The target is a Pseudomonas protein containing an Hpt (histidine phosphotransfer) domain, a module of bacterial signalling relays. The binding site is mostly helical, with nonpolar side chains set among charged ones, many of them arginines.

Target sequence, possibly one domain of the protein: MDVCCFKPPPLAKLRRPPQRNVAARAEGLGFDLDELRRLTGGDRRVLGTLLQELLRVNRDDLRRLRQYLARRDLVGLAAMAHRIKGAVRMIRAQEVMDACEGLEAVCEEVSQVNAEVACKLRELINAVICLEVRVRRYQANLRQKPAKPMG

Starting design, a 66-residue minibinder: MSRRERRKERRYERFMERFAERLAARSGGSGAAAIASFDEEVDEEADDDERAFLEILRRVMRRLLA

Folding the sequences together gives this model.
Amino acid sequence: MDVCCFKPPPLAKLRRPPQRNVAARAEGLGFDLDELRRLTGGDRRVLGTLLQELLRVNRDDLRRLRQYLARRDLVGLAAMAHRIKGAVRMIRAQEVMDACEGLEAVCEEVSQVNAEVACKLRELINAVICLEVRVRRYQANLRQKPAKPMG
Amino acid sequence: MSRRERRKERRYERFMERFAERLAARSGGSGAAAIASFDEEVDEEADDDERAFLEILRRVMRRLLA
Repeated sequence: MDVCCFKPPPLAKLRRPPQRNVAARAEGLGFDLDELRRLTGGDRRVLGTLLQELLRVNRDDLRRLRQYLARRDLVGLAAMAHRIKGAVRMIRAQEVMDACEGLEAVCEEVSQVNAEVACKLRELINAVICLEVRVRRYQANLRQKPAKPMG
Repeated sequence: MSRRERRKERRYERFMERFAERLAARSGGSGAAAIASFDEEVDEEADDDERAFLEILRRVMRRLLA
């Protein structure tokens, strides 16, 4: 049997999407600062400092995750995933939060570190690194725009 | 989103609101008092993830008010 001939997709059945004006927001950043901006009054120094401290803590936590993996410490891995999830919650880094939950879940299901734990850990590490790259790009854009002098 | 998750979100929002209030109060020239007041509130029954986040906020406050 061929792989492409069962039948063409029935696009006519999909042609009835919801009403127009569904605005698909761009989701390229992987985090969301709207609430944080609102709470800090848009103060760029506060926001930038908070992002810097978040990235520093995330790097420390990744180092500890690797140490817990080396010691095969399942409880430590789950605890660090839980802490990372909390740290990124206010910037709504959903990919990182999902990866944290995945590692937490597998750590609760197994009795020893195994390949699935290692896989989930790798996903979390990659998500944190990806977040760091995107945050650093955002911070670079922030510096290109001069601070507003006065109202 | 689950009921437990909504409660967690509201707790984090309250942490951020308190942080913002303490930063705004620092314009009165009382940075050490703002940090001490924030530290006292951390004695609530916070989970480990919440304590980790509050620690980040505390470090930020010290950098901005130092």

The binder meets the target with its first and third helices. Each step edits the baseline, meaning the best design so far, and edited residues always belong to the binder. All structures are computed, and every statement about binding rests on a prediction for the interface, not a measurement.

## Step 1: Ile56→Asn + Leu64→Tyr

On helix 3, Ile56 rests against target Leu54, Val57 and Ala87, and Leu64 against target Arg45, Val46 and Thr49. The variant is predicted to bind far less strongly. It has no reliable placement on the target. A polar amide probably suits the greasy patch poorly, though the tyrosine may share the blame.

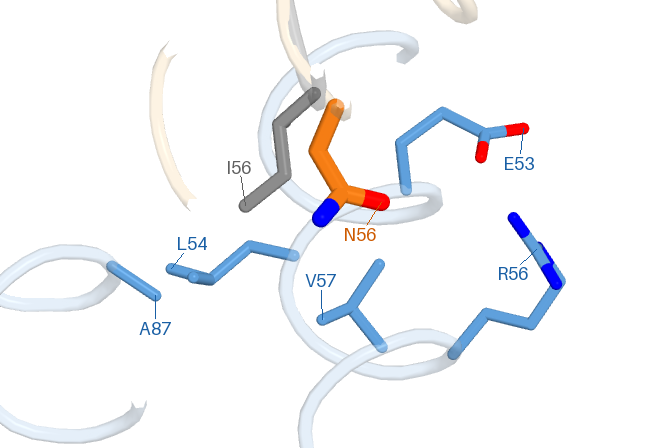
Ile56→Asn laid onto the earlier pose near target Leu54, Val57 and Ala87, with the old side chain gray, the new one orange and target residues blue. In every panel, a dashed line is a polar contact in that particular model; the description keeps to bonds found in a majority of the models.

## Step 2: Ile56→Tyr

The same isoleucine, covering target Leu54, Val57 and Ala87, now changes alone. For Ile56→Tyr, the model expects binding to fall sharply. Again no trustworthy pose emerges, suggesting that the patch has too little room for a large ring with a polar tip.

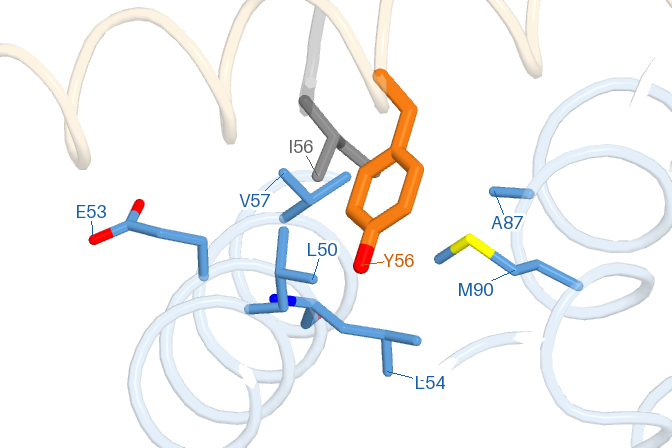
Ile56→Tyr near target Leu50, Leu54, Val57 and Met90.

## Step 3: Glu5→Lys + Ala52→Lys

Glu5, on helix 1, has no lasting target contact, while Ala52, on helix 3, touches target Arg83. Incorporating both lysines is expected to reduce affinity greatly. The model cannot settle on a complex. Added positive charge may be unwelcome near so many arginines, but neither edit is isolated here.

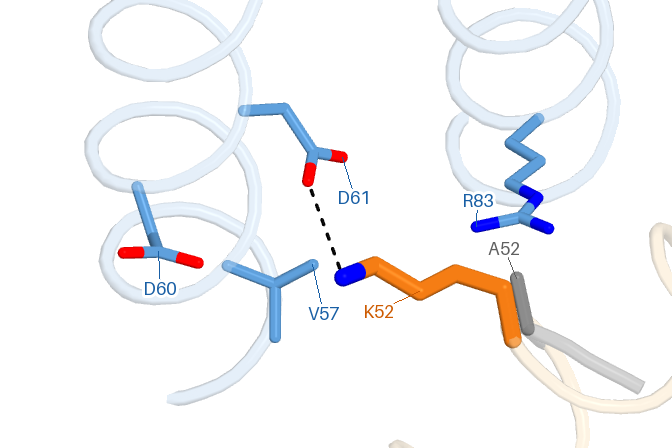
Ala52→Lys near target Val57, Asp60, Asp61 and Arg83.

## Step 4: Asp49→Thr

Asp49, on helix 3, lies against target His82. With threonine in its place, predicted binding worsens. Thr49 hydrogen-bonds to that histidine and also touches target Gly86, so the contacts alone do not explain the drop. Losing a negative charge beside a basic surface may be the cost.

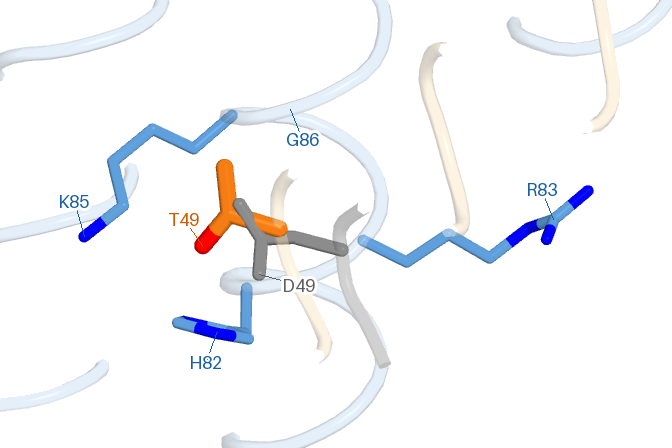
Asp49→Thr near target His82, Arg83, Lys85 and Gly86.

## Step 5: Phe53→Leu + Leu64→Gly

On helix 3, Phe53 leans on target Met90, and Leu64 on target Arg45, Val46 and Thr49. If both edits are made, binding is expected to be much poorer. The binder's position becomes uncertain. Both remove nonpolar bulk, and glycine can loosen a helix, so either could be responsible.

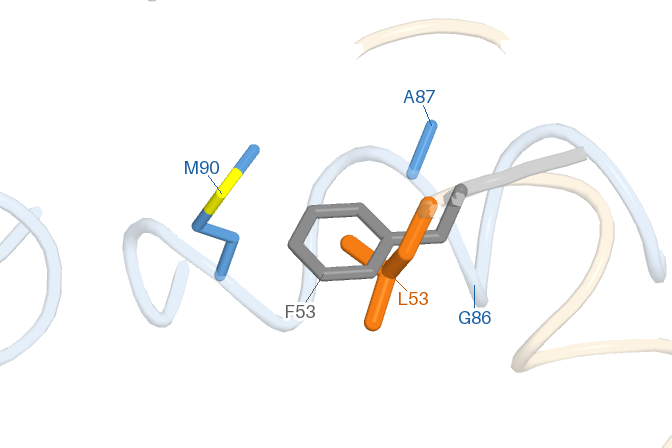
Phe53→Leu near target Gly86, Ala87 and Met90.

## Step 6: Tyr12→Val + Glu13→Asn

On helix 1, Tyr12 lies along target Arg89, and Glu13 sits near the like-charged target Glu35. As modelled, this variant binds much less strongly. Val12 touches target Met90 instead, Asn13 only grazes target Glu35 and Leu39, and binder Phe19 leaves target Val46. Losing the ring against arginine may outweigh any relief from repulsion, though the edits are not tested separately.

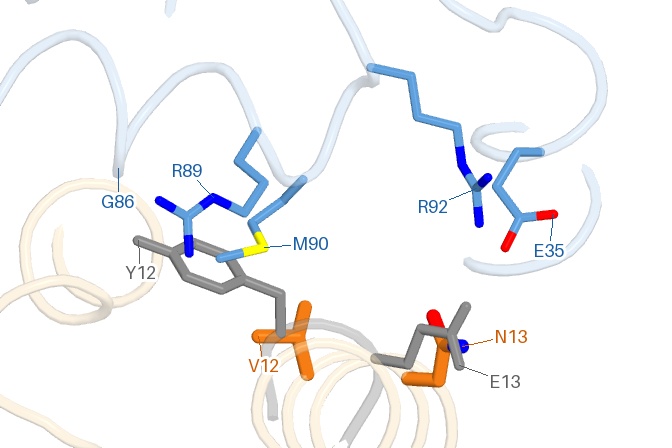
Tyr12→Val + Glu13→Asn near target Glu35, Arg89, Met90 and Arg92.

## Step 7: Glu9→Val

Glu9, on helix 1, forms salt bridges with target Arg89 and Arg92. For Glu9→Val, the model expects binding to rise, and the variant becomes the baseline. Valine makes no consistent contact, but binder Glu13 now pairs with target Arg38, and binder Arg59 with target Glu53 and Asp60. Exposed salt bridges can be worth little, and giving these up may let the binder settle more favorably.

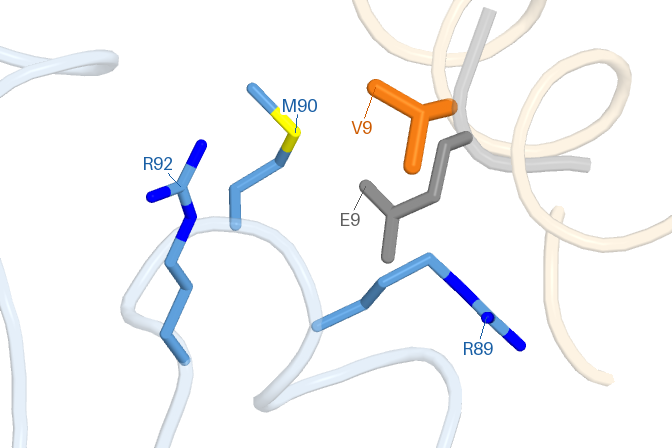
Glu9→Val near target Arg89, Met90 and Arg92.

## Step 8: Leu23→Met

Leu23, further along helix 1, touches target Val46. Incorporating methionine is predicted to boost affinity, so the edit joins the baseline. Met23 merely brushes that valine, and salt bridges from binder Glu5 and Glu13 to target Arg89 and Arg38 disappear. The contacts leave the gain unexplained, though a flexible side chain may fit more easily.

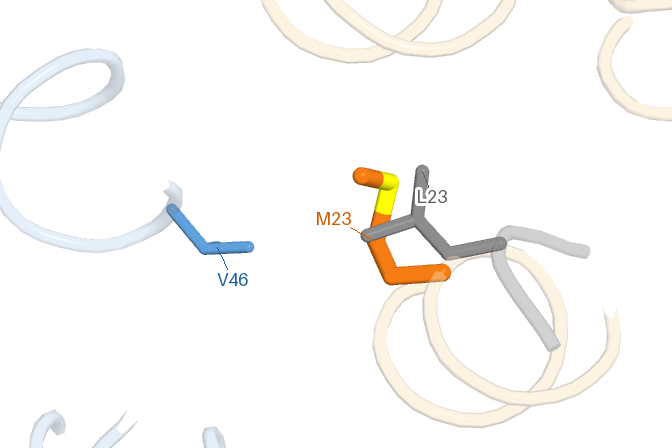
Leu23→Met beside target Val46.

## Step 9: Arg22→Ala

Arg22, on helix 1, makes no steady contact with the target. With alanine there, computed binding worsens greatly. Ala22 is also out of contact, but binder Tyr12 loses its hydrogen bond to the target Gly86 backbone and its packing on target Arg89, while new contacts form at target Asp43 and Leu39. The effect seems indirect, perhaps a shift of helix 1.

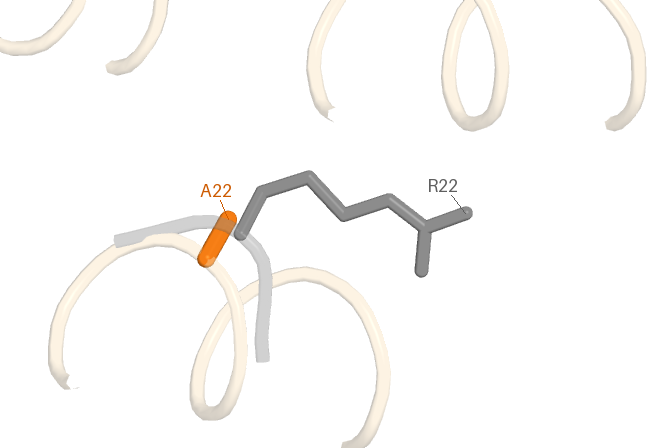
Arg22→Ala, with no target residue close enough to draw.

## Step 10: Met16→Lys + Glu44→Ala

Met16, on helix 1, nestles against target Leu36 and Leu39, while Glu44, on helix 2, has no regular target partner. If this pair is introduced, binding is expected to be far poorer. Lys16 keeps the Leu39 contact and forms a salt bridge with target Glu35, but binder Tyr12 slips off target Met90. Ala44 remains out of contact, and neither edit can be singled out.

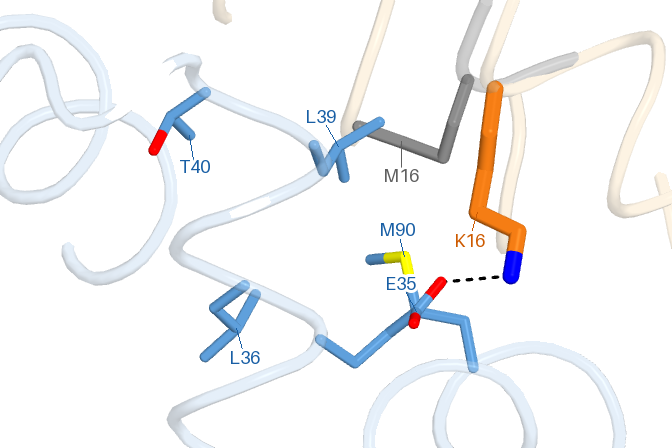
Met16→Lys near target Glu35, Leu36, Leu39 and Met90.

## Step 11: Met16→Lys + Asp49→Thr

Met16 again starts against target Leu36 and Leu39. In this baseline, Asp49 touches target His82 and pairs with target Arg89. The variant is predicted to bind far more weakly. Lys16 reaches target Glu35, Leu39 and Met90, while Thr49 touches target His82 and Gly86 but loses the salt bridge. That loss plausibly contributes, consistent with step 4.

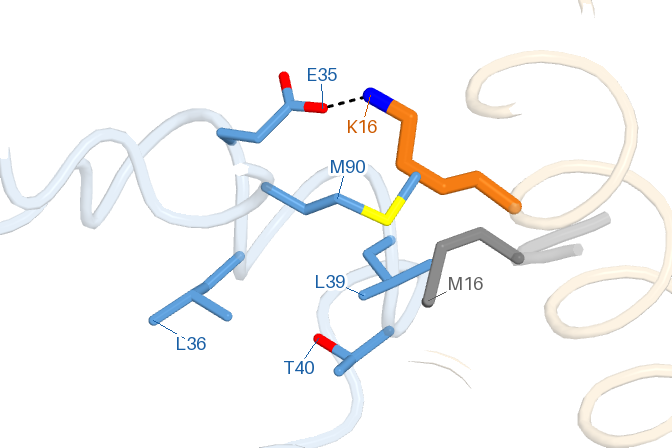
Met16→Lys near target Glu35, Leu39, Thr40 and Met90.

## Step 12: Met16→Lys + Asp39→Val

Met16 contacts target Leu36 and Leu39, whereas the binder's Asp39, on helix 2, has no stable target contact. For this pair, the model expects binding to rise, and both edits enter the baseline.

Lys16 pairs with target Glu35 and lays its carbon chain against target Leu39 and Met90, despite the like-charged target Arg92 nearby. Binder Tyr12 gains a hydrogen bond to the target Met90 backbone, and binder Glu13 and Glu17 pair with target Arg92 and Arg38, although a few packing contacts lapse. Val39 stays clear of the target. Since Lys16 also reaches Glu35 in steps 10 and 11, that bridge cannot alone explain the gain, which seems to depend on the combination.

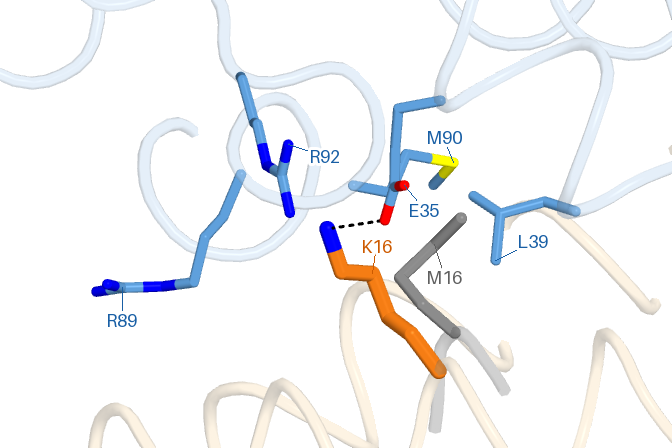
Met16→Lys, with the old binder laid onto the new pose, near target Glu35, Leu39, Met90 and Arg92.

## Step 13: Ala52→Lys

Ala52 now sits against target Gly86 and Ala87. Incorporating lysine is expected to leave affinity about the same, and the baseline stays. Lys52 keeps both contacts while approaching the positive target Arg83. The collapse in step 3 may therefore reflect Glu5→Lys, the pairing, or the earlier baseline.

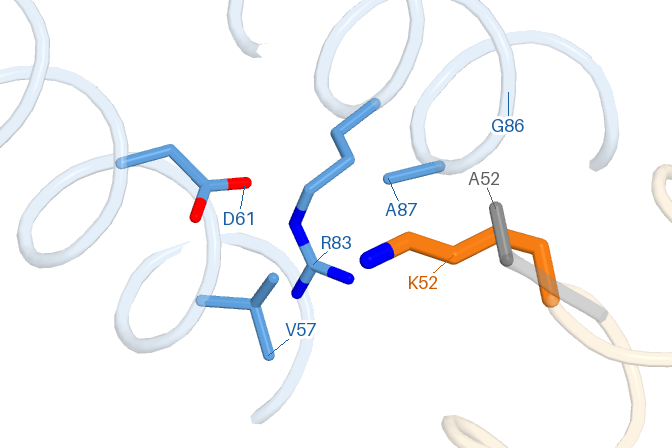
Ala52→Lys near target Arg83, Gly86 and Ala87.

## Step 14: Ala52→Gln

The same alanine, beside target Gly86 and Ala87, becomes glutamine. Predicted binding holds, and the edit is not kept. Gln52 retains those contacts and adds target Arg83. In this baseline, longer side chains apparently find room without adding much.

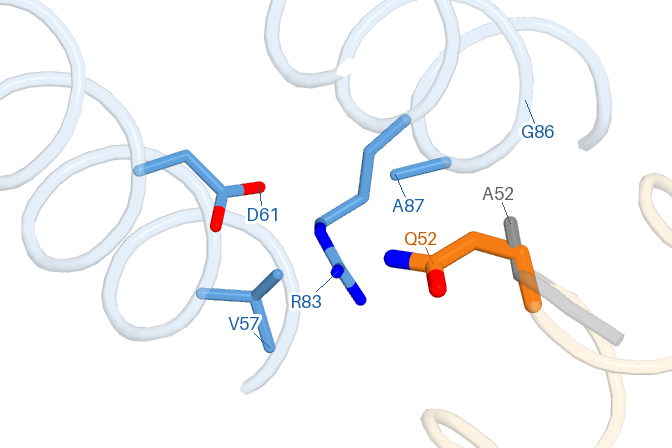
Ala52→Gln near target Asp61, Arg83, Gly86 and Ala87.

## Step 15: Arg4→Glu + Arg11→Asp

Neither arginine, both early in helix 1, has a persistent target contact. If both charges are reversed, binding is expected to be comparable, so the baseline stands. The new acids also find no partner, suggesting that extra negative charge does little away from the interface.

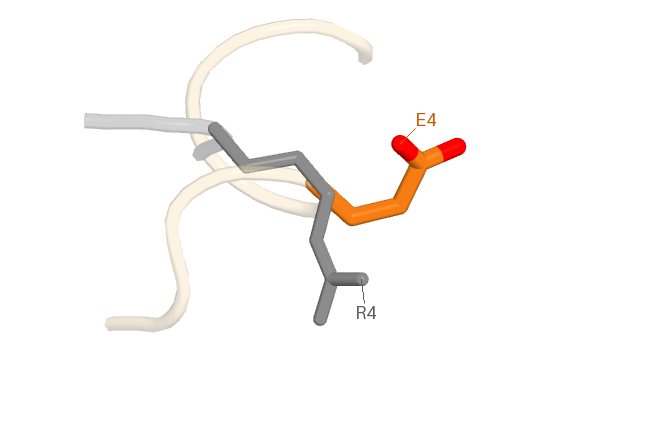
Arg4→Glu, with no target residue within drawing range.

## Step 16: Ala20→Gly + Met23→Leu

On helix 1, Ala20 touches target Leu39, and Met23 now spans target Thr40 and Val46. The variant is predicted to bind less strongly. Gly20 hardly reaches Leu39, Leu23 keeps only Thr40, and binder Glu17 loses target Arg38. The result agrees with the preference for methionine in step 8, but glycine may also weaken the packing or the helix.

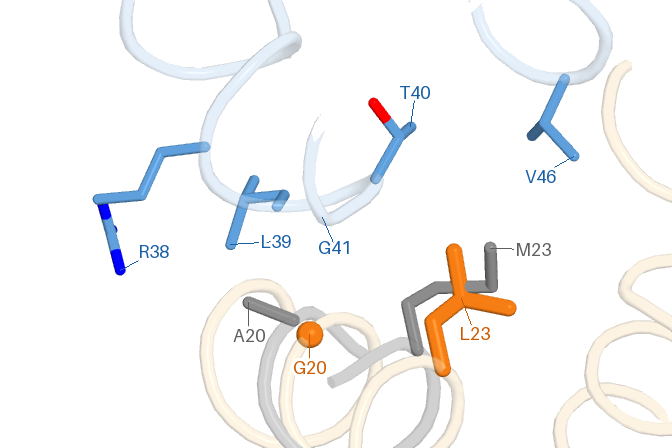
Ala20→Gly + Met23→Leu near target Leu39, Thr40 and Val46.

## Step 17: Arg59→Thr

Arg59, on helix 3, lies across target Glu53 and Val57 and forms a salt bridge with the glutamate. For Arg59→Thr, the model expects binding to fall. Thr59 still touches Glu53 but loses the bridge and Val57, so length and positive charge probably both matter.

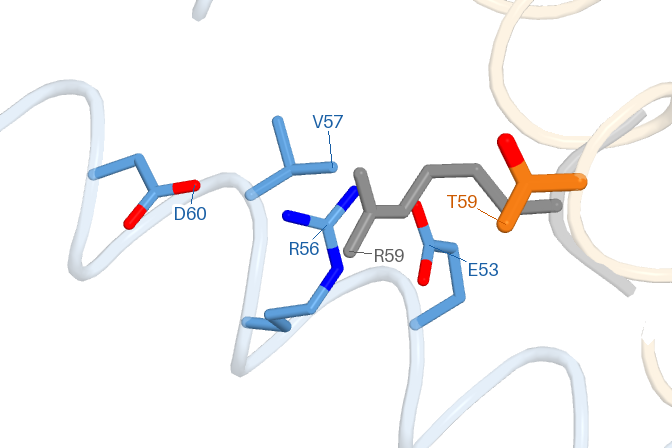
Arg59→Thr near target Glu53, Arg56, Val57 and Asp60.

## Step 18: Val60→Ala

Val60, on helix 3, meets target Thr49, Leu50 and Glu53. Incorporating alanine is predicted to make little difference to affinity, and the baseline is unchanged. Ala60 keeps Thr49 and Leu50, and binder Leu57 and Leu64 move onto that same pair, perhaps compensating for the smaller side chain.

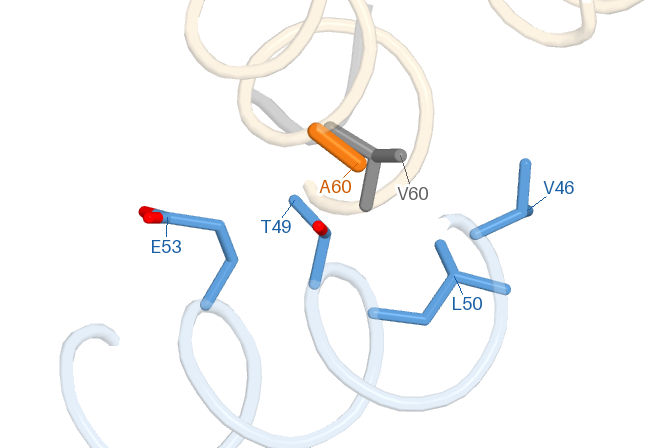
Val60→Ala near target Thr49, Leu50 and Glu53.

## Step 19: Ile56→Val

Ile56 now contacts target Leu50, Leu54, Val57, Ala87 and Met90. With valine there, computed binding holds, and the baseline keeps isoleucine. Val56 retains only Leu54 and Met90. Unlike tyrosine or asparagine, it is compact and nonpolar, which appears to be enough.

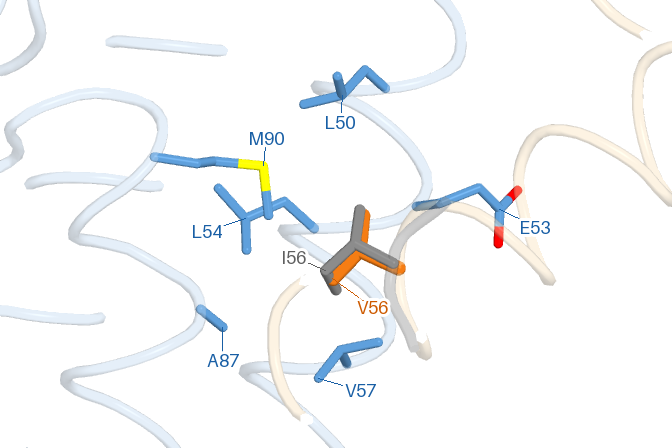
Ile56→Val near target Leu50, Leu54, Val57, Ala87 and Met90.

## The resulting design

The best design comes from step 12 and carries Glu9→Val + Met16→Lys + Leu23→Met + Asp39→Val. It is predicted to bind far better than the start, with a confidently modelled interface.

Final sequence: MSRRERRKVRRYERFKERFAERMAARSGGSGAAAIASFVEEVDEEADDDERAFLEILRRVMRRLLA

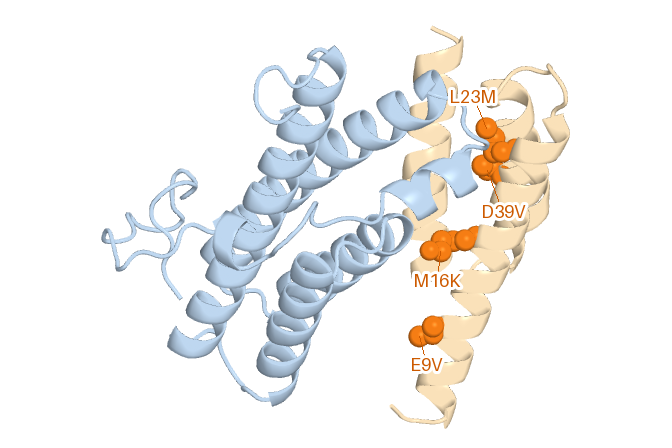
The final complex, with the target pale blue, the binder pale orange and side chains that differ from the start as orange spheres.

## What the target wants

On binder helix 3, the predictions favor a compact aliphatic residue at 56, facing target Leu54 and Met90. Around it they favor aspartate at 49, near target Arg89, and arginine at 59, for target Glu53. Position 60 tolerates alanine, and 52 accepts longer polar side chains in the final design. Phe53 and Leu64 seem worth keeping, though neither is tested alone.

On binder helix 1, they favor valine over glutamate at 9 and methionine over leucine at 23. Tyr12 appears to anchor the helix against target Arg89 and Met90 and the nearby backbone, with binder Glu13 and Glu17 engaging target arginines. Lysine at 16, facing target Glu35 and Leu39, is favored only alongside Asp39→Val.

The predictions argue against a bulky or polar residue at binder position 56, threonine at 49 or 59, and alanine at 22, even though Arg22 has no steady contact with the target.